User: The target is a transcriptional regulator from Alphaproteobacteria, possibly a single domain of it: MFARLLETITDMQRDVGLADFTANEQQVYAAVVLLSNDTNEPVSIHDIRSHYLVRNIPMPTVYRSFNRLIGAEKITHIGGERSGLYAITA

The starting nanobody, numbered sequentially along its chain, is: EVQLQASGGGLVQAGGSLRLSCAASGRTSSIFATAWFRQAPGKEREFVTAIYSSGGSTSYTDSVKGRFTISRDNAKNTVYLEMNSLKPEDTAVYYCATTNIHDEYLVKYPEMYAYWGQGTQVTVSS

This is the structural model for those sequences.
Amino acid sequence: MFARLLETITDMQRDVGLADFTANEQQVYAAVVLLSNDTNEPVSIHDIRSHYLVRNIPMPTVYRSFNRLIGAEKITHIGGERSGLYAITA
Amino acid sequence: EVQLQASGGGLVQAGGSLRLSCAASGRTSSIFATAWFRQAPGKEREFVTAIYSSGGSTSYTDSVKGRFTISRDNAKNTVYLEMNSLKPEDTAVYYCATTNIHDEYLVKYPEMYAYWGQGTQVTVSS
Repeated sequence: MFARLLETITDMQRDVGLADFTANEQQVYAAVVLLSNDTNEPVSIHDIRSHYLVRNIPMPTVYRSFNRLIGAEKITHIGGERSGLYAITA
Repeated sequence: EVQLQASGGGLVQAGGSLRLSCAASGRTSSIFATAWFRQAPGKEREFVTAIYSSGGSTSYTDSVKGRFTISRDNAKNTVYLEMNSLKPEDTAVYYCATTNIHDEYLVKYPEMYAYWGQGTQVTVSS
């Protein structure tokens, strides 16, 4: 049972393009999804850092995760250069 | 991924000048800030200066203000650090780094930077 569930989760992670990301990176991504309520609502890094999926992750790890997600185009900065707002990449 | 190549270090007498270069390649379109950090033997890596990808705004640590100038050539994806009036206290390995995170208040913290160049040694003799 448990092994089959792990297999299913792994397949789902691959289907959404997160198979090569760490658990911490996936948690940060999930926080952005949940906070945005849909991929069209922007969120701030402050809100992401405070989200229950993320708030217990060490700050350096959160920043590295966020950097990778932005660089891999899973998360996109939106608005003016200094807005500090992000959305899930379409 | 972003790849960074730092160069331009060397040995110079106090009062002299050096120009460091940080050439970026790869997925550079998301870069928010490029920064220089330095690390002297036995010390922690410390912030020196940063330049933001848009508008050309800059930030400097107090000890280098008026002596160091950071600039960017967008056509070459290269950031420069002009170091003038060098002092023995400036002796360190200099590292360039980039971050995709848009937060100007956190740009001075090394933890914000995911991509780092190899260091280039700057030695200032008296």

Reply: However plausible, the structures and binding effects that follow are predictions, not measurements.

User: Is binding to the target diminished in the nanobody's S54R variant?

Reply: No, predicted binding is about the same. In CDR2, S54 rests against target E81 and hydrogen-bonds to it through its backbone. Arginine keeps both contacts but forms no salt bridge, so the starting design remains the reference, the best so far.

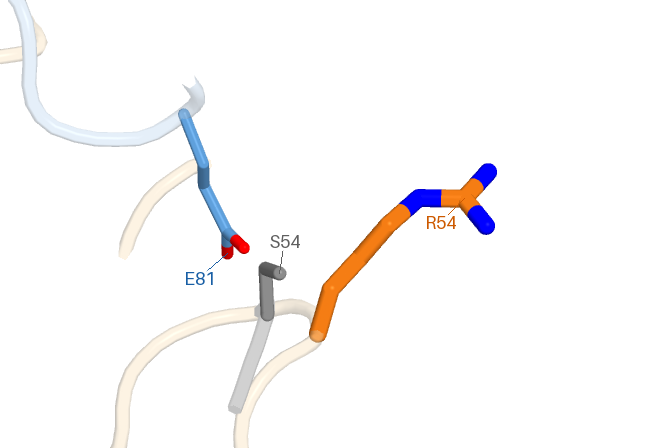
S54R beside target E81, with the old side chain gray, the new one orange and target residues blue. Here and below, any dashes link polar atoms that lie close in one sampled model; a bond that most other predictions lack is treated as absent in the text.

User: Tell me whether E104L affects binding.

Reply: It seems to: predicted binding weakens sharply. E104, in CDR3, lies against R82 in a target loop and forms a salt bridge with it. Leucine cannot pair with that positive charge, which probably explains why the variant has no reliable pose.

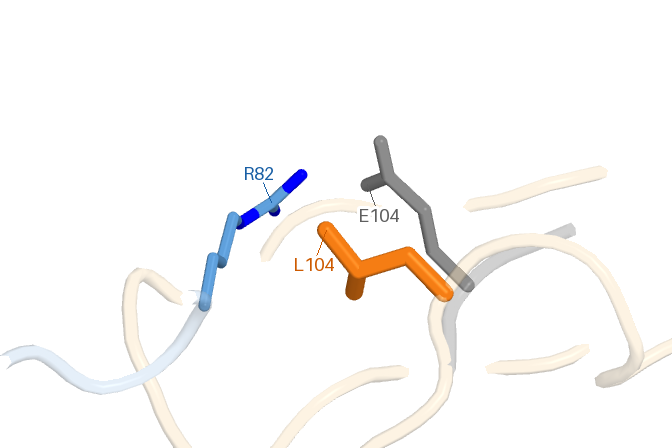
E104L overlaid on the reference pose, with target R82.

User: Does H102R weaken or strengthen binding?

Reply: Neither; it's steady in the prediction. H102, in CDR3, touches target H77 and E81, hydrogen-bonds to E81's backbone, and uses its own backbone to bond to target Y86. Arginine keeps only the H77 and Y86 contacts, suggesting that those with E81 are dispensable here.

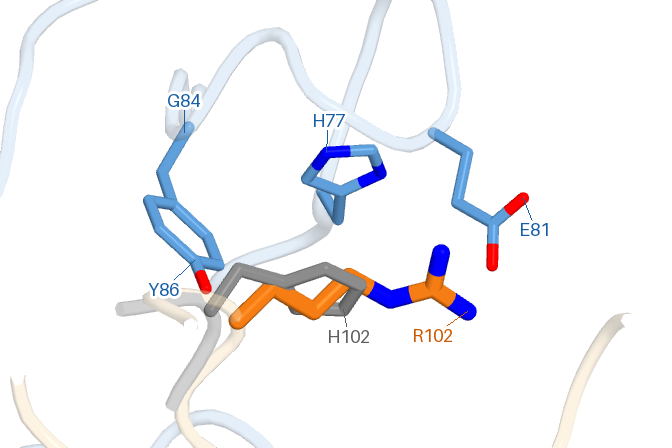
H102R with target H77, E81 and Y86.

User: How does I101K fare compared with the reference?

Reply: It is predicted to fare far worse. I101, in CDR3, nestles among the target's helical residues I45, Y63, F66 and N67. With lysine, no dependable pose emerges, probably because burying a charge in this largely hydrophobic patch is costly.

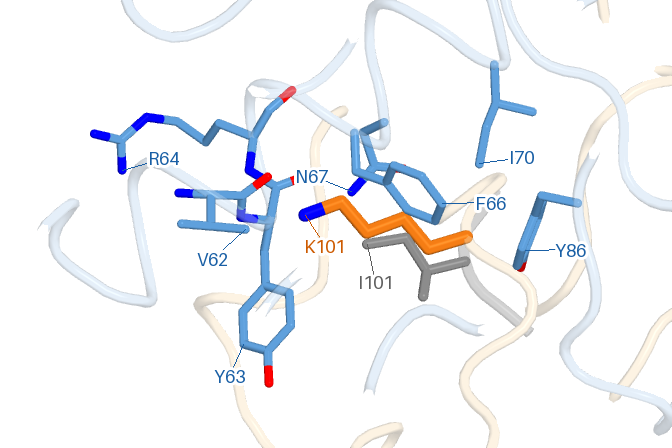
I101K overlaid on the reference pose, with target Y63, F66 and N67.

User: Does R27L loosen or tighten the binder's grip?

Reply: Neither, the modelled grip is essentially unchanged. R27, in CDR1, only grazes target G71 and A72, and leucine just brushes G71. Neither side chain seems to contribute much in this design.

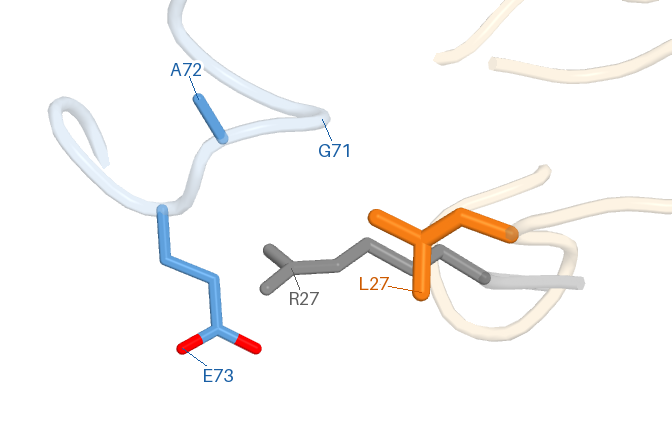
R27L near target G71, A72 and E73.

User: How would S30R change the interaction?

Reply: It likely wouldn't change its predicted strength. S30, in CDR1, rests on target I70, whereas arginine reaches target G71 and E73 and forms a salt bridge with E73. Water may compete for those charges, leaving little net gain.

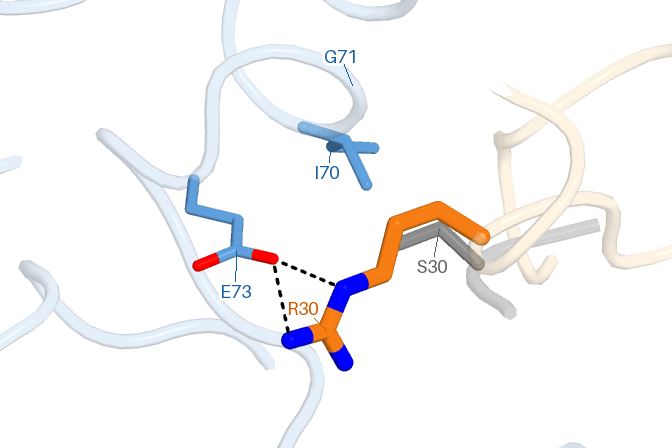
S30R with target I70, G71 and E73.

User: Is binding diminished in the F32L variant?

Reply: Yes, predicted binding is diminished. F32, in CDR1, makes only glancing contact with target E81, yet the leucine variant has no trustworthy pose. So faint a contact doesn't explain the loss.

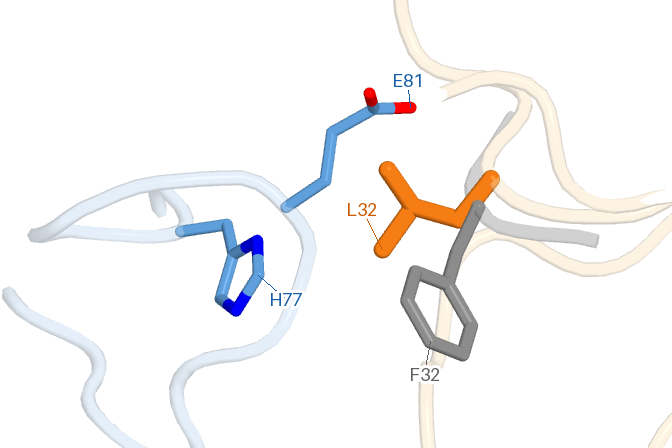
F32L near target H77 and E81.

User: Tell me whether M112L affects binding.

Reply: It seems to: predicted binding improves. M112, in CDR3, hydrogen-bonds to target N67 through its backbone. Leucine keeps that bond and also settles against target Y63, where its branched, nonpolar side chain plausibly suits the aromatic ring. M112L is carried forward in the new reference.

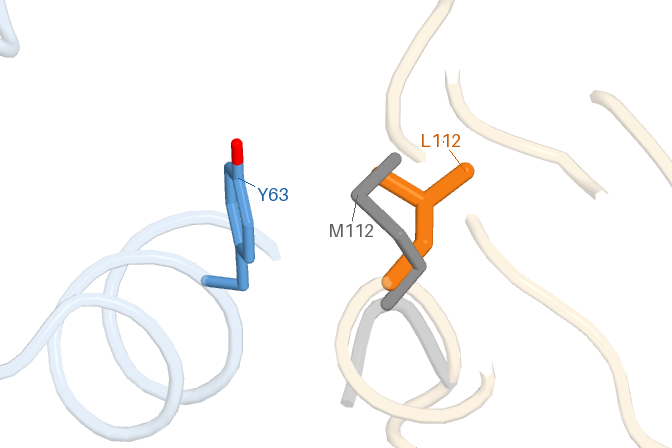
M112L beside target Y63.

User: Does I101R weaken or strengthen binding?

Reply: It weakens predicted binding greatly. The swap removes the isoleucine lodged against target I45, Y63, F66 and N67, and no convincing pose remains. As with lysine, a long, charged side chain appears ill suited to this patch.

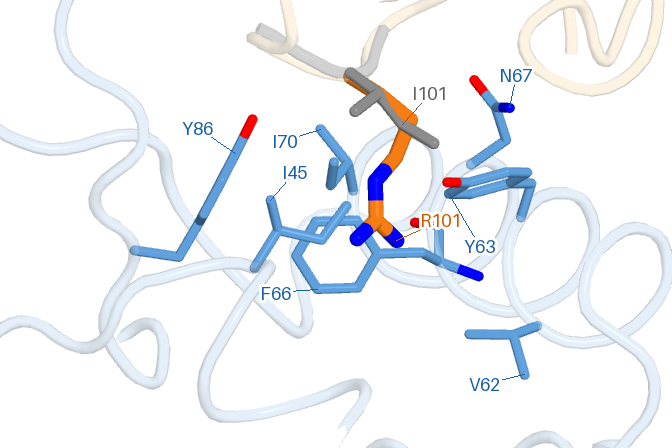
I101R overlaid on the reference pose, with target I45, Y63, F66 and N67.

User: How does N100H fare against the reference?

Reply: About equally, by prediction. N100, in CDR3, leans on target I70 and makes two hydrogen bonds with target N67, one from its own backbone and one to N67's backbone. Histidine loses the latter but keeps the rest, which appears to suffice.

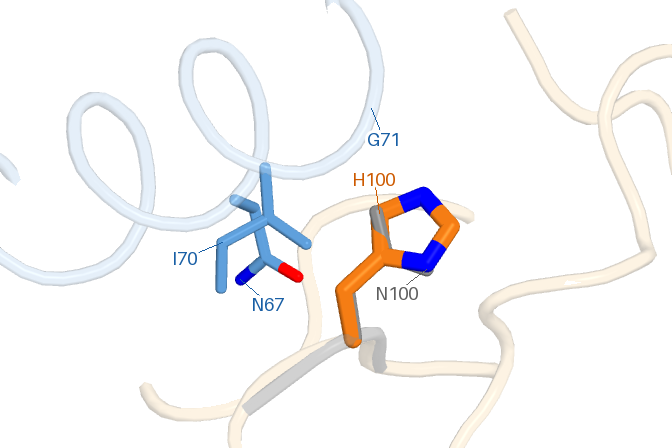
N100H with target N67, I70 and G71.

User: Does N100Q loosen or tighten the grip?

Reply: It loosens the modelled grip severely. Glutamine offers the same amide as the asparagine that meets target N67 and I70, but one carbon farther out, and the pose becomes uncertain. Since histidine is tolerated without one of the hydrogen bonds, side-chain shape or flexibility is a likelier cause than losing that bond.

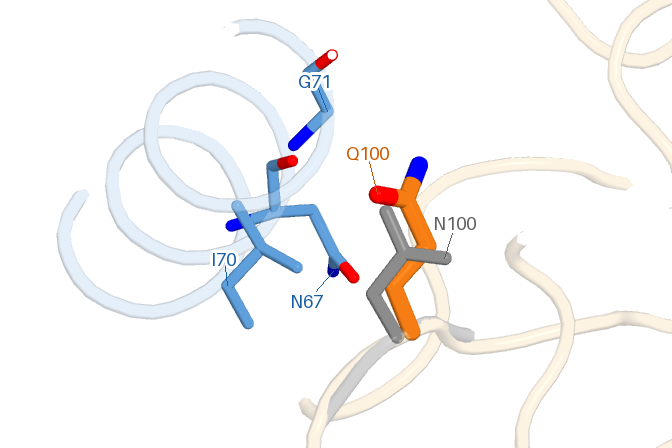
N100Q with target N67, I70 and G71.

User: How would R27M change the interaction?

Reply: Its predicted strength would hardly change. In the current reference, R27 hydrogen-bonds to the backbone of target G71. Methionine trades that bond for contact with target G71 and A72. Together with R27L, this suggests a permissive position.

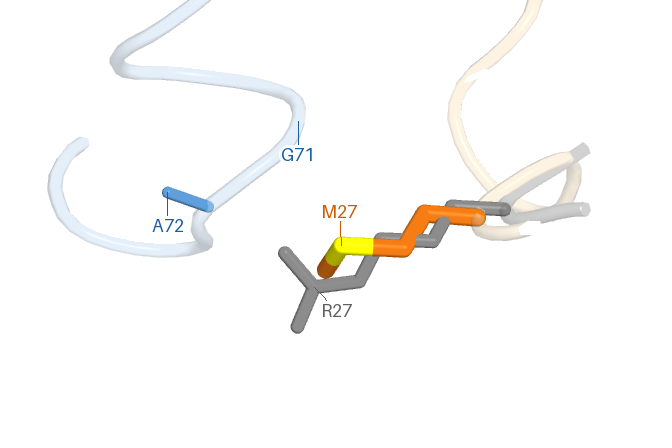
R27M with target G71 and A72.

User: Is binding diminished in the F32M variant?

Reply: No, it is predicted to be undiminished. F32 now lies against target E81, while methionine touches target H77 instead. Its flexible chain may adapt where branched leucine cannot, though the two swaps are made on different references.

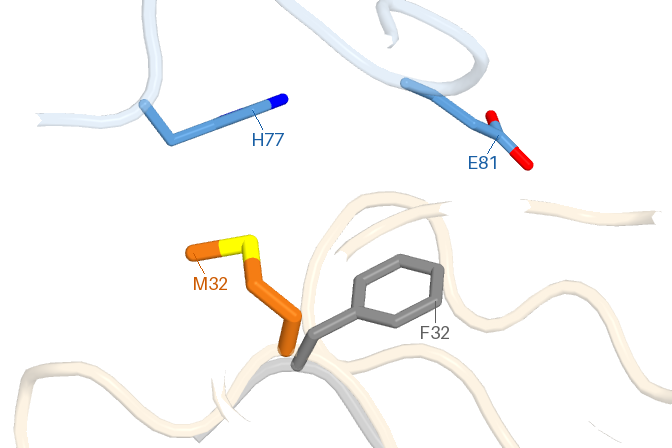
F32M with target H77 and E81.

User: Tell me whether A114F affects binding.

Reply: It seems to: predicted binding drops steeply. A114, in CDR3, sets its small methyl group against target N67. With phenylalanine the binder has no well-defined placement, perhaps because there is too little room for a ring beside the target helix.

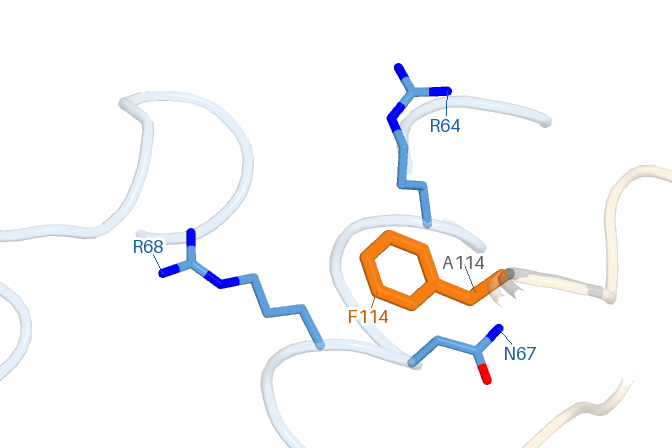
A114F with target R64, N67 and R68.

User: Does E111D weaken or strengthen binding?

Reply: It strengthens predicted binding. This CDR3 residue sits against target P60 and Y63 both before and after, so the contacts don't explain the gain. Aspartate keeps the charge on a shorter side chain, which may fit more neatly. E111D joins M112L in the reference.

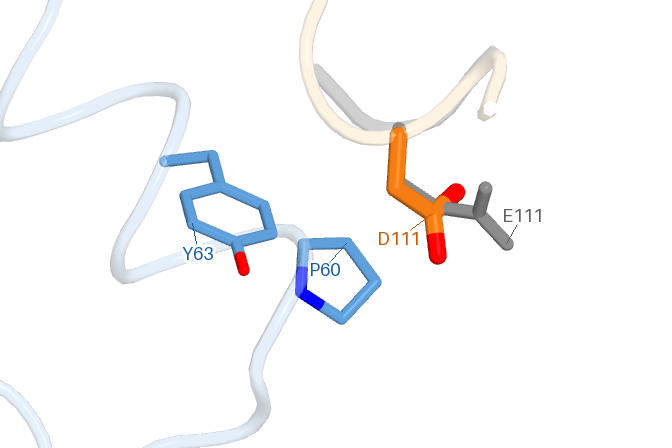
E111D with target P60 and Y63.

User: How does Y115I fare against the reference?

Reply: It fares worse in the prediction. Y115, in CDR3, lightly touches target N67 and R68, whereas isoleucine makes no lasting contact. Binder S54 also loses its backbone hydrogen bond to target E81, so the tyrosine may help position the binder as a whole.

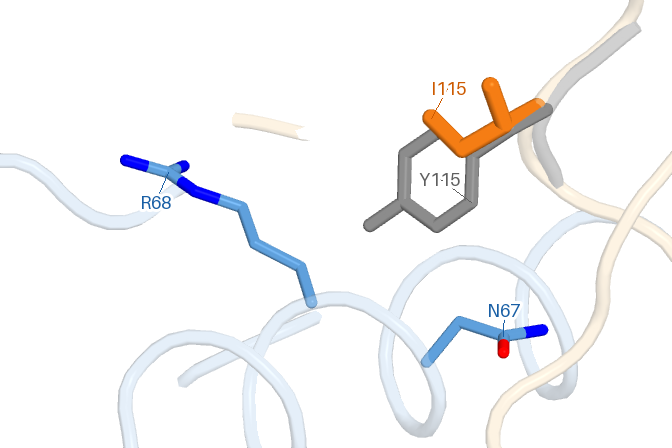
Y115I near target N67 and R68.

User: Does L112N loosen or tighten the grip?

Reply: It loosens the predicted grip. Asparagine keeps the backbone hydrogen bond to target N67 but gives up leucine's contact with target Y63, and binder S54's backbone bond to target E81 goes too. Neither methionine nor asparagine makes that Y63 contact, which supports it as the source of leucine's advantage.

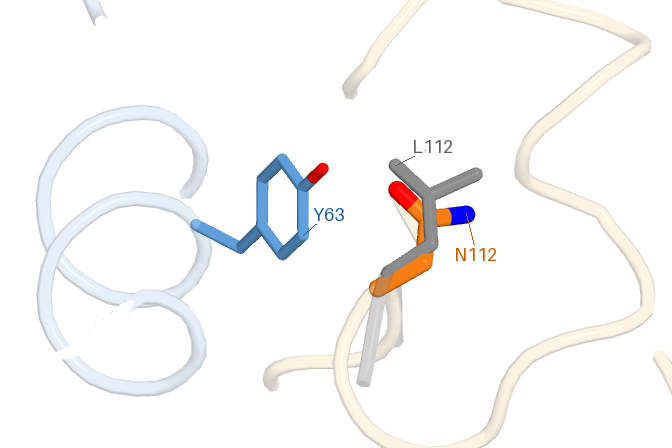
L112N beside target Y63.

User: How would T99F change the interaction?

Reply: It would greatly strengthen predicted binding. T99, in CDR3, hydrogen-bonds to target N67, while phenylalanine lies against that residue instead. Elsewhere, binder E1 gains contact with target A72, and binder R27 meets target E73 in a salt bridge. Binder S54 loses its hydrogen bonds to target E81, and binder N100 no longer presses against N67, though it still hydrogen-bonds there. The gain may come from the ring's broader surface, a resettling of the binder, or both. T99F enters the reference.

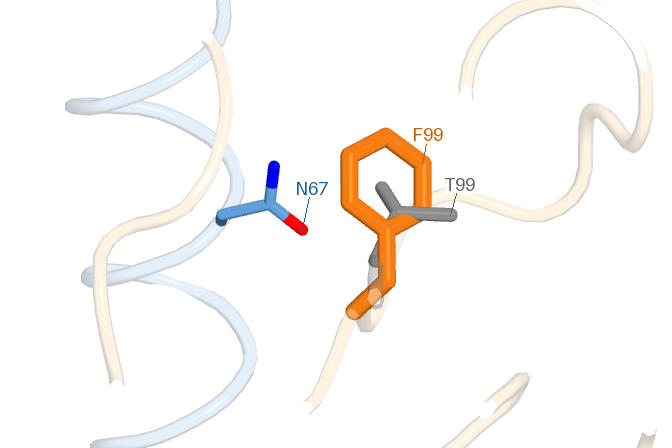
T99F beside target N67.

User: Which design is best overall?

Reply: The one combining M112L, E111D and T99F, all in CDR3. It is predicted to bind far better than the starting design, with a confidently modelled interface: EVQLQASGGGLVQAGGSLRLSCAASGRTSSIFATAWFRQAPGKEREFVTAIYSSGGSTSYTDSVKGRFTISRDNAKNTVYLEMNSLKPEDTAVYYCATFNIHDEYLVKYPDLYAYWGQGTQVTVSS

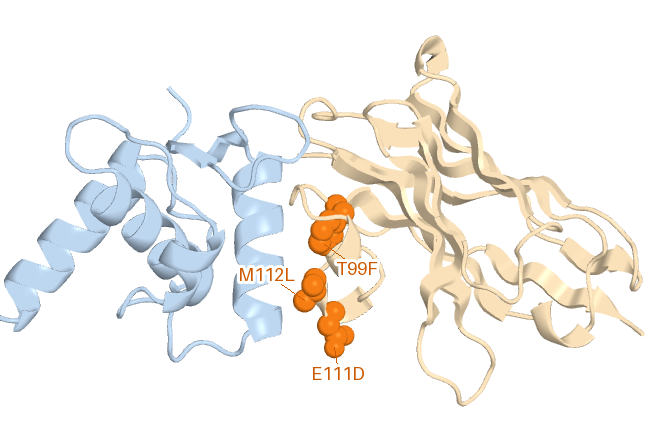
The final complex, with the target pale blue, the binder pale orange and side chains that differ from the start as orange spheres.

User: What does this target want from a binder?

Reply: The predictions favor a CDR3 fitted closely to the target helix bearing Y63 and N67. Binder I101 supplies a hydrophobic side chain for the patch around target I45, Y63 and F66, and binder L112 covers target P60 and Y63. Target N67 takes backbone hydrogen bonds from binder N100, I101 and L112, with the aromatic F99 and small A114 against it. Away from that helix, binder E104 provides a negative charge for target R82.

On the binder, the predictions also favor the shorter acid at 111, tyrosine at 115, asparagine or histidine at 100, and phenylalanine or methionine at 32. Positions 27, 30, 54 and 102 tolerate the swaps tried without gaining from them, though R27's salt bridge appears only after its swaps.

They argue against a positive charge at 101, losing the acid at 104, a bulky ring at 114, glutamine at 100, asparagine at 112, isoleucine at 115 and leucine at 32.